Substitutions in a 64-residue minibinder against an actinomycete effector-binding domain-containing protein

The target is an effector-binding domain-containing protein from Actinomycetes, and the sequence may be one domain of it.

Target sequence: MTDGALRLEPLPALRLAQLSGEVDETHEIPAMVDDLLGALNTRLTAAGVPLDGRVVRTYYGRPDGSKIDVAVGTLLDPGAQPVAGLELAELPGEDRAAVVAYQGPVEDVEGAWNALDVALAERGLEARGPYRQVHLEDEEGRRVVELQCPVREAGSACP
Starting binder sequence: HLSDEEIKEFFERLFDALKDALAAVEASPDADSPDGKAMKKFLYRQKRRAFDLIKEYARRIAAQ

This is the structural model for those sequences.
Amino acid sequence: MTDGALRLEPLPALRLAQLSGEVDETHEIPAMVDDLLGALNTRLTAAGVPLDGRVVRTYYGRPDGSKIDVAVGTLLDPGAQPVAGLELAELPGEDRAAVVAYQGPVEDVEGAWNALDVALAERGLEARGPYRQVHLEDEEGRRVVELQCPVREAGSACP
Amino acid sequence: HLSDEEIKEFFERLFDALKDALAAVEASPDADSPDGKAMKKFLYRQKRRAFDLIKEYARRIAAQ
């Protein structure tokens, strides 16, 4: 059961050192994430970059329904050098996004994402970019997962 | 005549049933056979369709 109320707020821009892949179906995402995270941690360790647990996973269902793009990365400080063997990704800031705190097991997060999608539909909103799953720690050192989804009014013209 | 809320509830129940059916197929000794793989593909497709309909009816209810 998700713990946080859905909030609408802006998102900051993020700089990431990441790895990416693609899958056909949502049920394939966990295995892809496991592979990408393992490779990410190996390359960060080899580059001398501390593993601080500040992981960002992004998911993007291509509009034509063909693939889901999956990326796993670590946050970079402003001005930090790219990390050898990792992609530099710059996620833009967003004026308006749905945000939900998730405190369940990370392996069960699909239900929370589904609930967020339904909540968007109930509010006349739709996703307008990649979902962001941001792994953080709170002040007590507890793991916190934020589910973040940039939004727009449903049915709005895009061109 | 079913209301948009009742139709949404029907697809919510269908989605949950499809999730349970997938779990049962995954747990079976046949899961990796050609028949098991075909069944999982079918059930994933129906689950995705049911979820899309849940969202569609949520939008319809919101627009009232």

The site on the target is a largely acidic patch. Thr26, His27, Glu110, Asn114, Asp117, Val118, Ala121 and Glu122 sit in helices, and Glu25 sits in a loop. In the starting model, most contacts came from the binder's helix 2. Lys47 and Arg48 formed salt bridges with target Glu110 and Glu25, Phe51 lay against Asn114, Asp117 and Val118, and Tyr44 covered His27. From helix 1, Lys8 formed a salt bridge with Glu122. All structures and binding outcomes here were computed, not measured in an experiment. Each trial was compared with the template, meaning the best-ranked design at that point.

1. The first trial combined lysine 47 to isoleucine with arginine 59 to glutamate, both in the binder's helix 2. Lys47 had formed a salt bridge with target Glu110, and Arg59 had rested on target Ala121. The double variant was predicted to bind far worse, so the template did not change. The model gave no reliable placement, so its new contacts cannot be read. A likely reason is charge: one substitution removed a positive side chain and the other reversed one, facing an acidic surface.

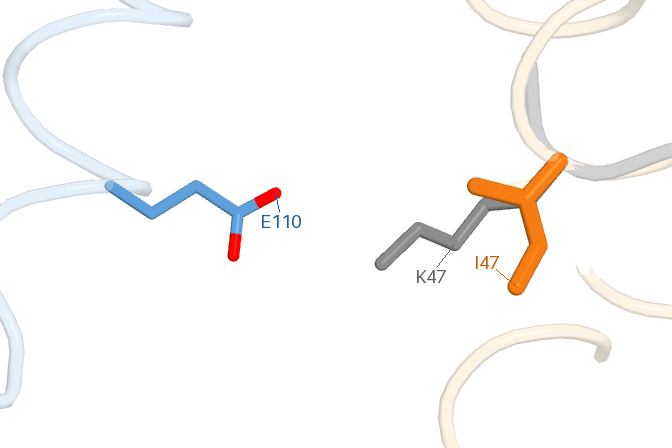
Lysine 47 (gray) to isoleucine (orange), laid onto the earlier design's pose, with target Glu110 in blue. These views use one predicted model apiece and draw its polar contacts as dashes; the discussion ignores those that don't recur across predictions.

2. Next came phenylalanine 11 to leucine in helix 1, which had no lasting contact with the target, and tyrosine 44 to serine in helix 2, where the tyrosine had covered target His27. Predicted affinity increased, and this double variant became the template. Ser44 still touched His27 and now hydrogen-bonded to it, while the salt bridge between Lys8 and target Glu122 disappeared. The small polar side chain probably suited the polar histidine, though the two changes were not separated.

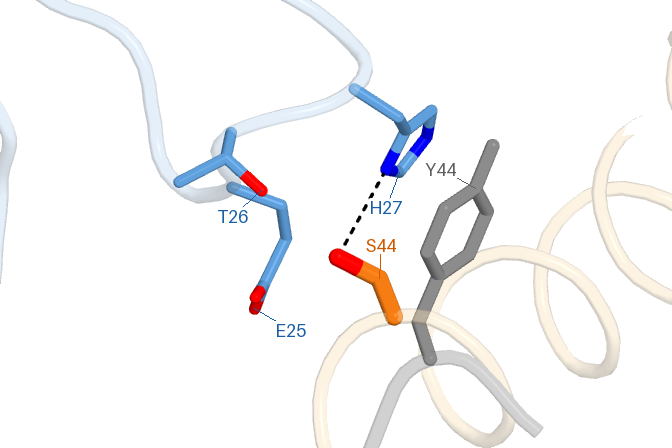
Tyrosine 44 to serine, with target Glu25, Thr26 and His27.

3. Two arginines of helix 2 were then changed: arginine 45 to glutamine and arginine 59 to glutamate. In the new template, Arg45 formed a salt bridge with target Glu25, and Arg59 again lay on Ala121. The pair was predicted to diminish binding severely, and the template was kept. No trustworthy pose came back. Both substitutions cut positive charge near acidic residues, which may explain the drop, but the shares of each cannot be told apart.

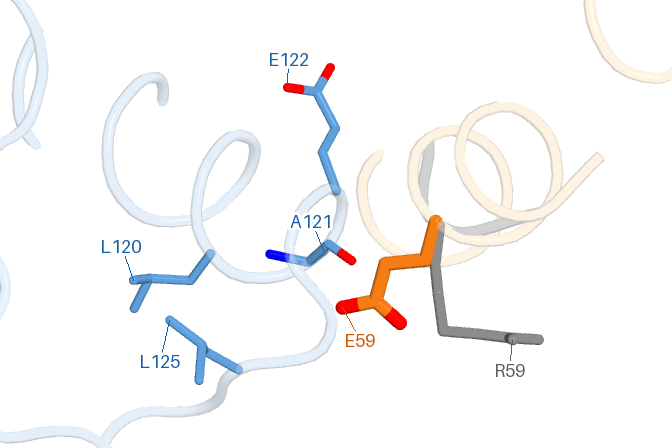
Arginine 59 to glutamate, laid onto the earlier design's pose, with target Leu120, Ala121, Glu122 and Leu125.

4. This trial moved to helix 1, with alanine 17 to serine and alanine 23 to glycine. Neither alanine had a lasting contact with the target. The variant ranked about level with the template, which therefore stayed in place. Ser17 and Gly23 made no lasting contacts either, so the flat result fits two small changes away from the interface.

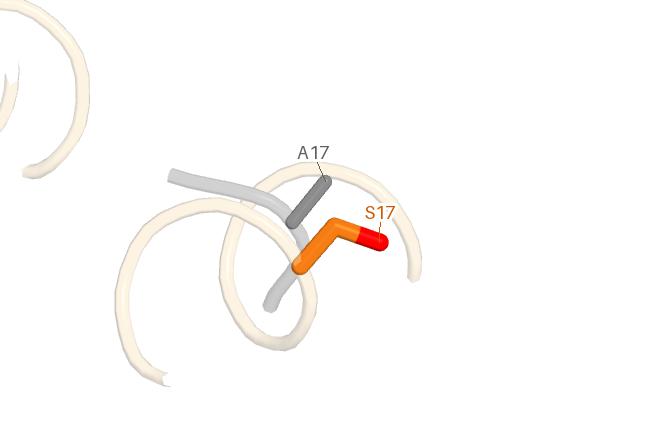
Alanine 17 to serine, with no target residue close enough to be drawn.

5. Serine 44 to leucine was paired with arginine 48 to asparagine, both in helix 2. Ser44 had hydrogen-bonded to target His27, and Arg48 had formed a salt bridge with target Glu25. Predicted affinity decreased drastically, and the template stood. The interface was not placed with any confidence. Leucine cannot hydrogen-bond through its side chain and asparagine carries no charge, so both polar links were probably lost.

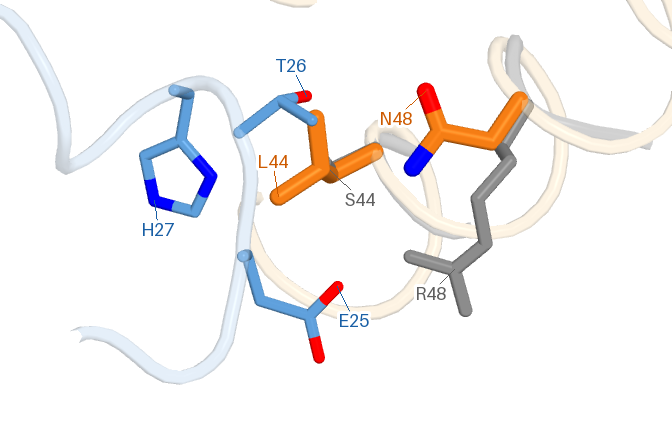
Serine 44 to leucine and arginine 48 to asparagine, laid onto the earlier design's pose, with target Glu25, Thr26 and His27.

6. Position 44 was changed again, serine to asparagine, together with glutamate 26 to threonine near the end of helix 1. Ser44 had its hydrogen bond to target His27, while the binder's Glu26 only grazed that histidine. The pair ranked better, and it became the new template. Asn44 stayed against His27 and hydrogen-bonded to target Thr26, which Arg48 now touched as well; the binder's own Thr26 had no lasting contact. Asparagine's longer polar side chain may have helped it reach the target's threonine, although losing a negative charge at binder position 26 could also have contributed.

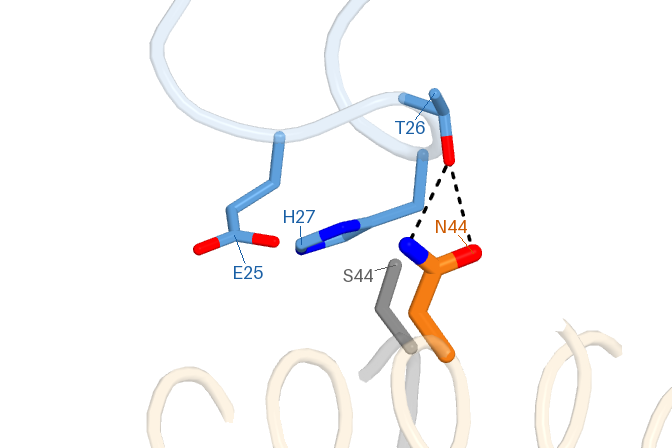
Serine 44 to asparagine, with target Glu25, Thr26 and His27.

7. Lysine 41 to glutamine and arginine 59 to tyrosine followed, both in helix 2. Lys41 had lain against target Glu25 and Arg59 against target Ala121. The double variant was predicted to bind far worse, leaving the template untouched. Its pose was too uncertain to interpret. As in the earlier trials at position 59, positive charge was lost beside an acidic patch, here at two places at once.

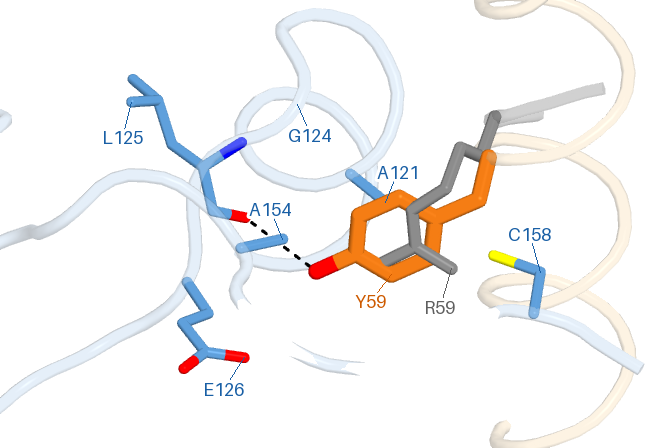
Arginine 59 to tyrosine, with target Ala121, Gly124, Leu125, Glu126, Ala154 and Cys158.

8. Lysine 55 to arginine was joined by alanine 62 to glycine, toward the end of helix 2. Lys55 had touched target Asp117 and Val118, and Ala62 had touched Glu122. The variant ranked far worse, and the template was retained. Arg55 kept Asp117 but not Val118, and Gly62 held Glu122 only weakly. Ala58 gained a contact with Glu122, yet Lys41 and Arg45 lost Glu25, and Asn44 lost its hydrogen bond to target Thr26. Charge was conserved at position 55, so the larger arginine or the more flexible glycine may have shifted the helix.

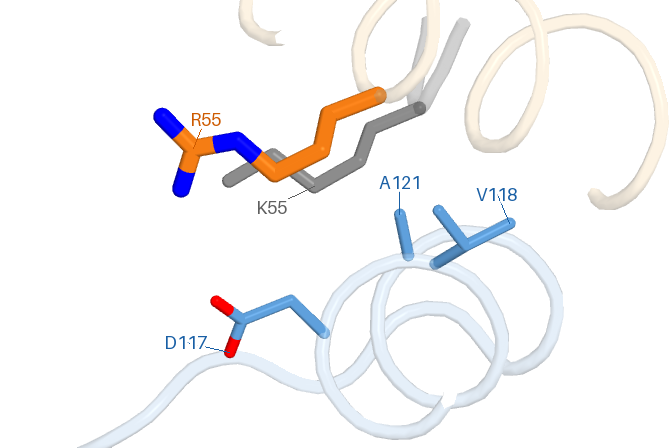
Lysine 55 to arginine, with target Asp117, Val118 and Ala121.

9. Here asparagine 44 went back to serine, and alanine 58 became lysine. Asn44 had bonded to target Thr26 and rested on His27, while Ala58 had only light contact with Val118 and Glu122. Predicted affinity decreased by a large margin, so the template was not replaced. No dependable pose was available. Serine at 44 had been part of a better-ranked design earlier, so the bulk of Lys58 is a plausible main cause, but this trial does not prove it.

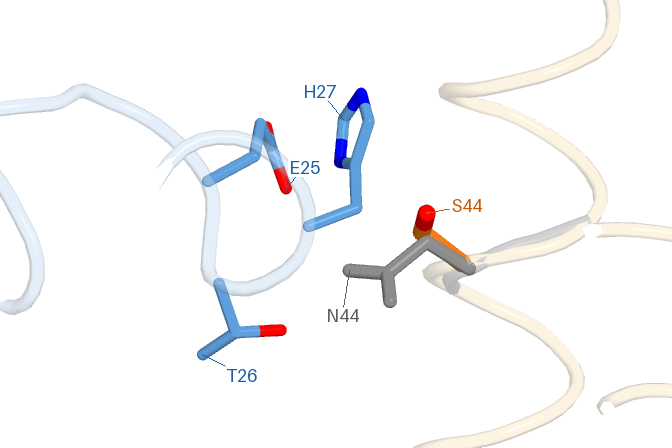
Asparagine 44 to serine, laid onto the earlier design's pose, with target Glu25, Thr26 and His27.

10. Two lysines of helix 2 were replaced: lysine 41 by glutamine and lysine 55 by tyrosine. The first had lain along target Glu25, the second along Asp117 and Val118. The change was predicted to weaken binding greatly, and the template held. The model could not settle on an interface. Both positions lost a positive charge near an acidic target residue, which is the simplest explanation.

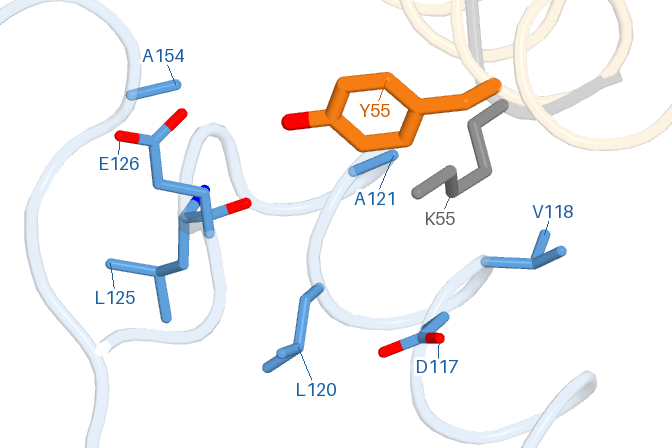
Lysine 55 to tyrosine, laid onto the earlier design's pose, with target Asp117, Val118, Leu120, Ala121, Leu125, Glu126 and Ala154.

11. Phenylalanine 15 to tyrosine in helix 1 came with phenylalanine 51 to leucine in helix 2. Phe15 had only a slight contact with target Asn114, whereas Phe51 covered Asn114, Asp117 and Val118. This pair ranked far worse than the template, which was carried on. New contacts could not be assigned. Leucine is smaller than phenylalanine and lacks its ring, so it may have covered less of the target, though Tyr15 could share the blame.

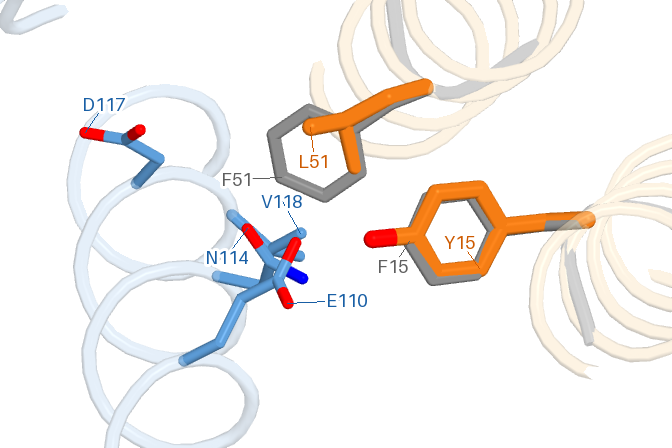
Phenylalanine 51 to leucine and phenylalanine 15 to tyrosine, laid onto the earlier design's pose, with target Glu110, Asn114, Asp117 and Val118.

12. The next substitutions were arginine 45 to tyrosine and arginine 48 to methionine. Arg45 had formed the salt bridge with target Glu25, and Arg48 had rested on target Thr26. The variant was predicted to bind worse, and the template remained. Met48 kept its contact with Thr26, but Tyr45 had no lasting contact. The missing salt bridge to Glu25 is the likeliest reason, since tyrosine has no positive charge to offer.

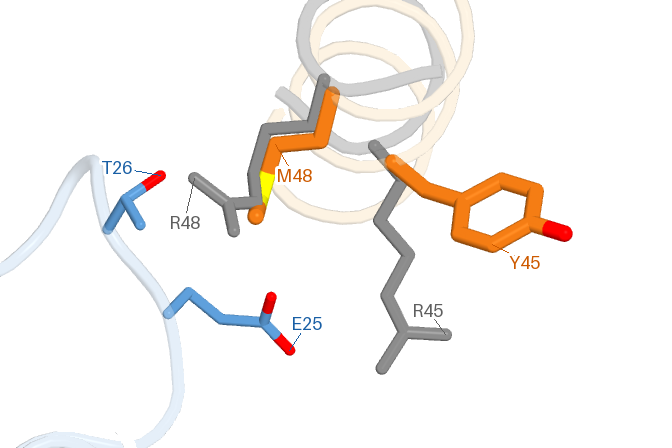
Arginine 48 to methionine and arginine 45 to tyrosine, with target Glu25 and Thr26.

13. Phenylalanine 15 to tyrosine returned, this time with asparagine 44 to tyrosine. Phe15 had its slight contact with target Asn114, and Asn44 had its hydrogen bond to Thr26 and its contact with His27. Predicted affinity decreased heavily, and the template was unchanged. The resulting pose could not be trusted. Tyrosine is much bulkier than asparagine and may have fitted less well at position 44, but the change at 15 was not tested alone.

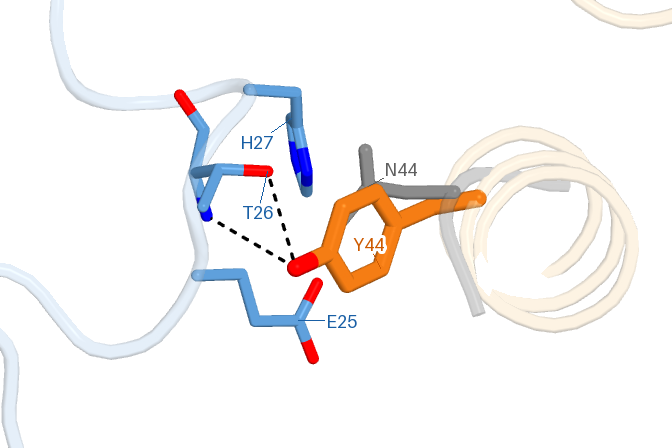
Asparagine 44 to tyrosine, with target Glu25, Thr26 and His27.

14. Lysines 41 and 55 were both changed to methionine. They had lain against target Glu25 and against Asp117 and Val118, respectively. The double variant was predicted to diminish binding sharply, so the template went forward as before. Its interface could not be modelled with confidence. Methionine is similar in length to lysine but uncharged, which suggests that charge, more than reach, was missed here.

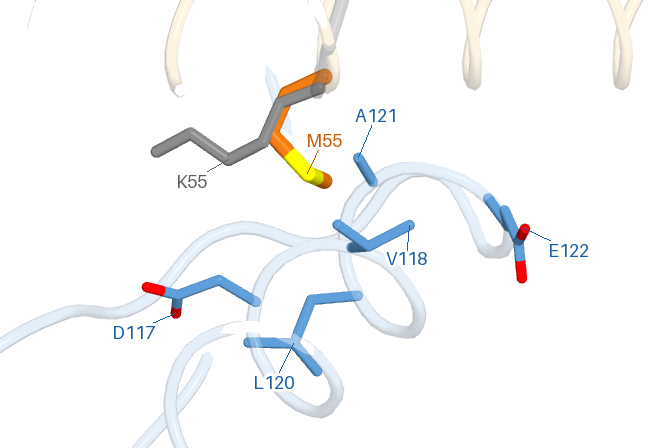
Lysine 55 to methionine, laid onto the earlier design's pose, with target Asp117, Val118, Leu120, Ala121 and Glu122.

15. Phenylalanine 15 to isoleucine was combined with lysine 41 to glutamate. Phe15 had touched target Asn114 lightly, and Lys41 had lain against target Glu25. The variant ranked far below the template, which was kept. No firm placement emerged. Glu41 would put a negative charge near the target's own glutamate, so repulsion is a reasonable inference.

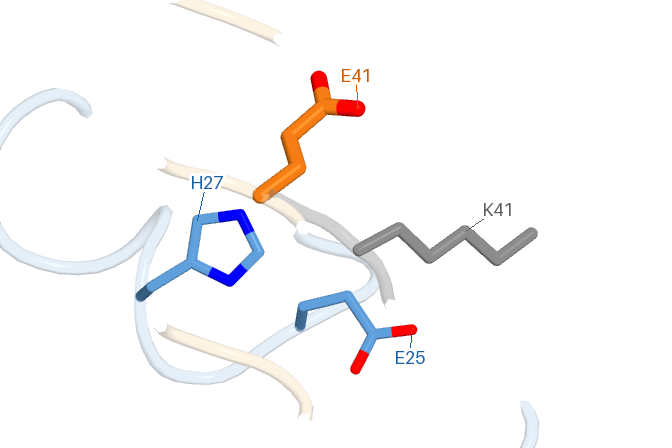
Lysine 41 to glutamate, with target Glu25 and His27.

16. Leucine 22 to phenylalanine in helix 1 joined lysine 41 to phenylalanine in helix 2. Leu22 had only brushed target His27, and Lys41 had contacted Glu25. The pair was predicted to bind worse, though not drastically so, and the template stayed. Phe22 now lay on His27, Phe41 still touched Glu25, and Asn44 gained a hydrogen bond to His27. The contacts therefore do not explain the drop; the lost charge at 41 may be part of it.

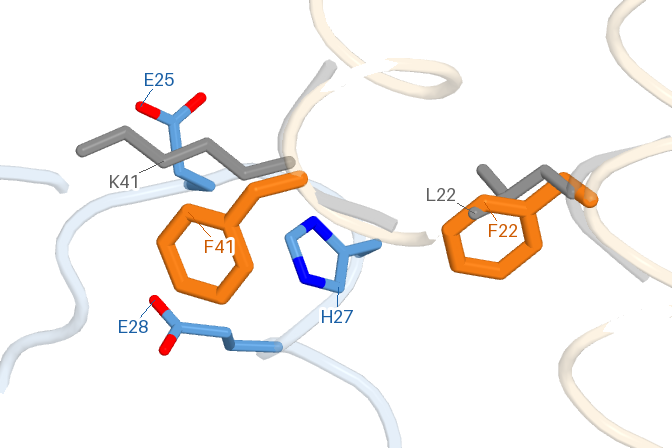
Lysine 41 to phenylalanine and leucine 22 to phenylalanine, with target Glu25, His27 and Glu28.

17. Lysine 41 to glutamate came back with phenylalanine 51 to leucine. Lys41 had contacted target Glu25, and Phe51 had covered Asn114, Asp117 and Val118. Predicted binding fell steeply, and the template was not displaced. The pose was again unreliable. Reversed charge at 41 and a smaller, ringless side chain at 51 are both credible causes.

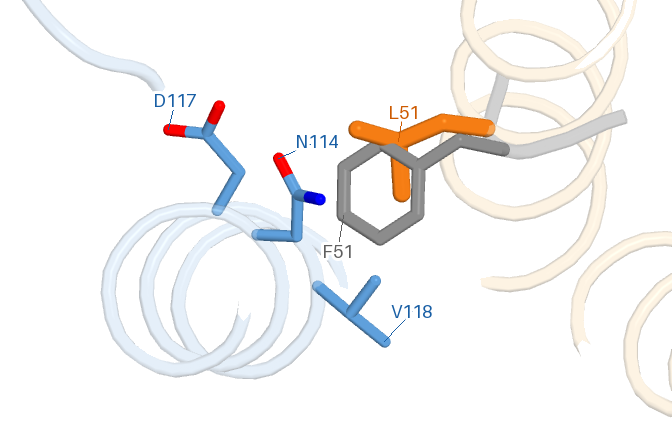
Phenylalanine 51 to leucine, with target Asn114, Asp117 and Val118.

18. The last trial paired arginine 45 to tyrosine with arginine 59 to methionine. Arg45 had its salt bridge with target Glu25, and Arg59 its contact with Ala121. The variant was predicted to bind far worse, so the template stood. Tyr45 had no lasting contact, Met59 met Ala121 only faintly, and Lys41 and Arg48 lost Glu25 and Thr26. Removing two positive charges probably loosened this end of the interface.

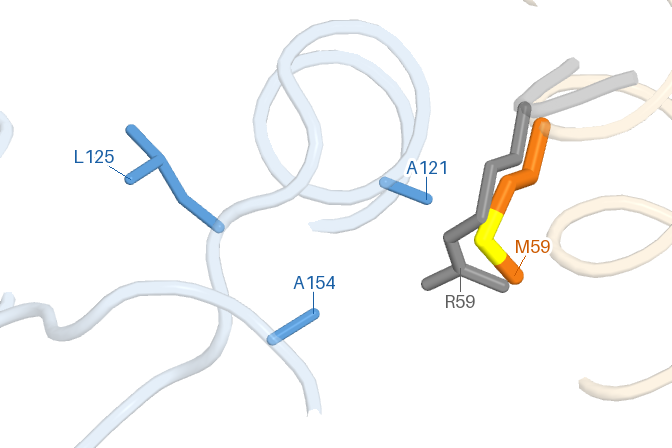
Arginine 59 to methionine, with target Ala121, Leu125 and Ala154.

The overall best design was therefore the one from trial 6, with leucine 11, threonine 26 and asparagine 44. It ranked far better than the starting design, and its predicted interface was confident.

Final binder sequence: HLSDEEIKEFLERLFDALKDALAAVTASPDADSPDGKAMKKFLNRQKRRAFDLIKEYARRIAAQ

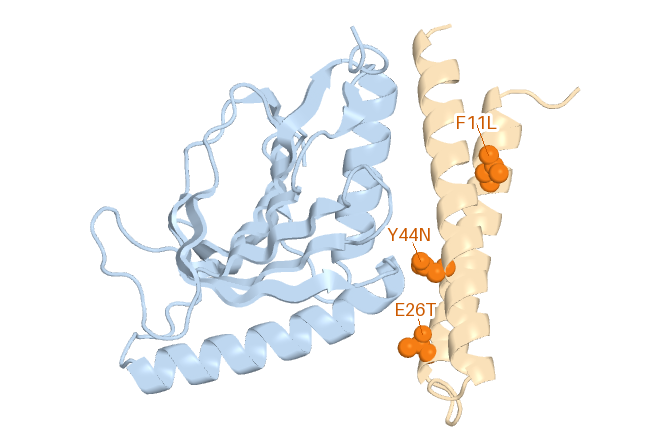
The whole final complex, with the target pale blue, the binder pale orange and the side chains that differ from the start as orange spheres.

What the predictions favor is a binder helix that is positively charged toward this acidic patch, with one aromatic anchor and a modest polar contact. Lysine 41 and arginine 45 faced target Glu25, and lysine 47 faced Glu110; every replacement tried at these positions appeared in a lower-ranked variant. Arginine 59, beside Ala121, followed the same pattern with glutamate, tyrosine and methionine. At position 55, lysine was favored over tyrosine and methionine, and even arginine came with a loss, so charge alone may not be enough there. Position 48 is less clear, since methionine kept the contact with target Thr26.

Phenylalanine 51 appears to need its size and ring, as leucine was in a losing pair both times. Position 44, next to Thr26 and His27, favored a small or medium polar side chain: serine and then asparagine featured in the gains, while leucine and tyrosine featured in losses. Small alanines at 58 and 62 also look worth keeping, on the evidence of one paired trial each. The things to avoid are negative charge at 41 or 59, and bulk at 44. Nearly all of these substitutions were made in pairs, so each lesson about a single position is a tendency to test, not a settled rule.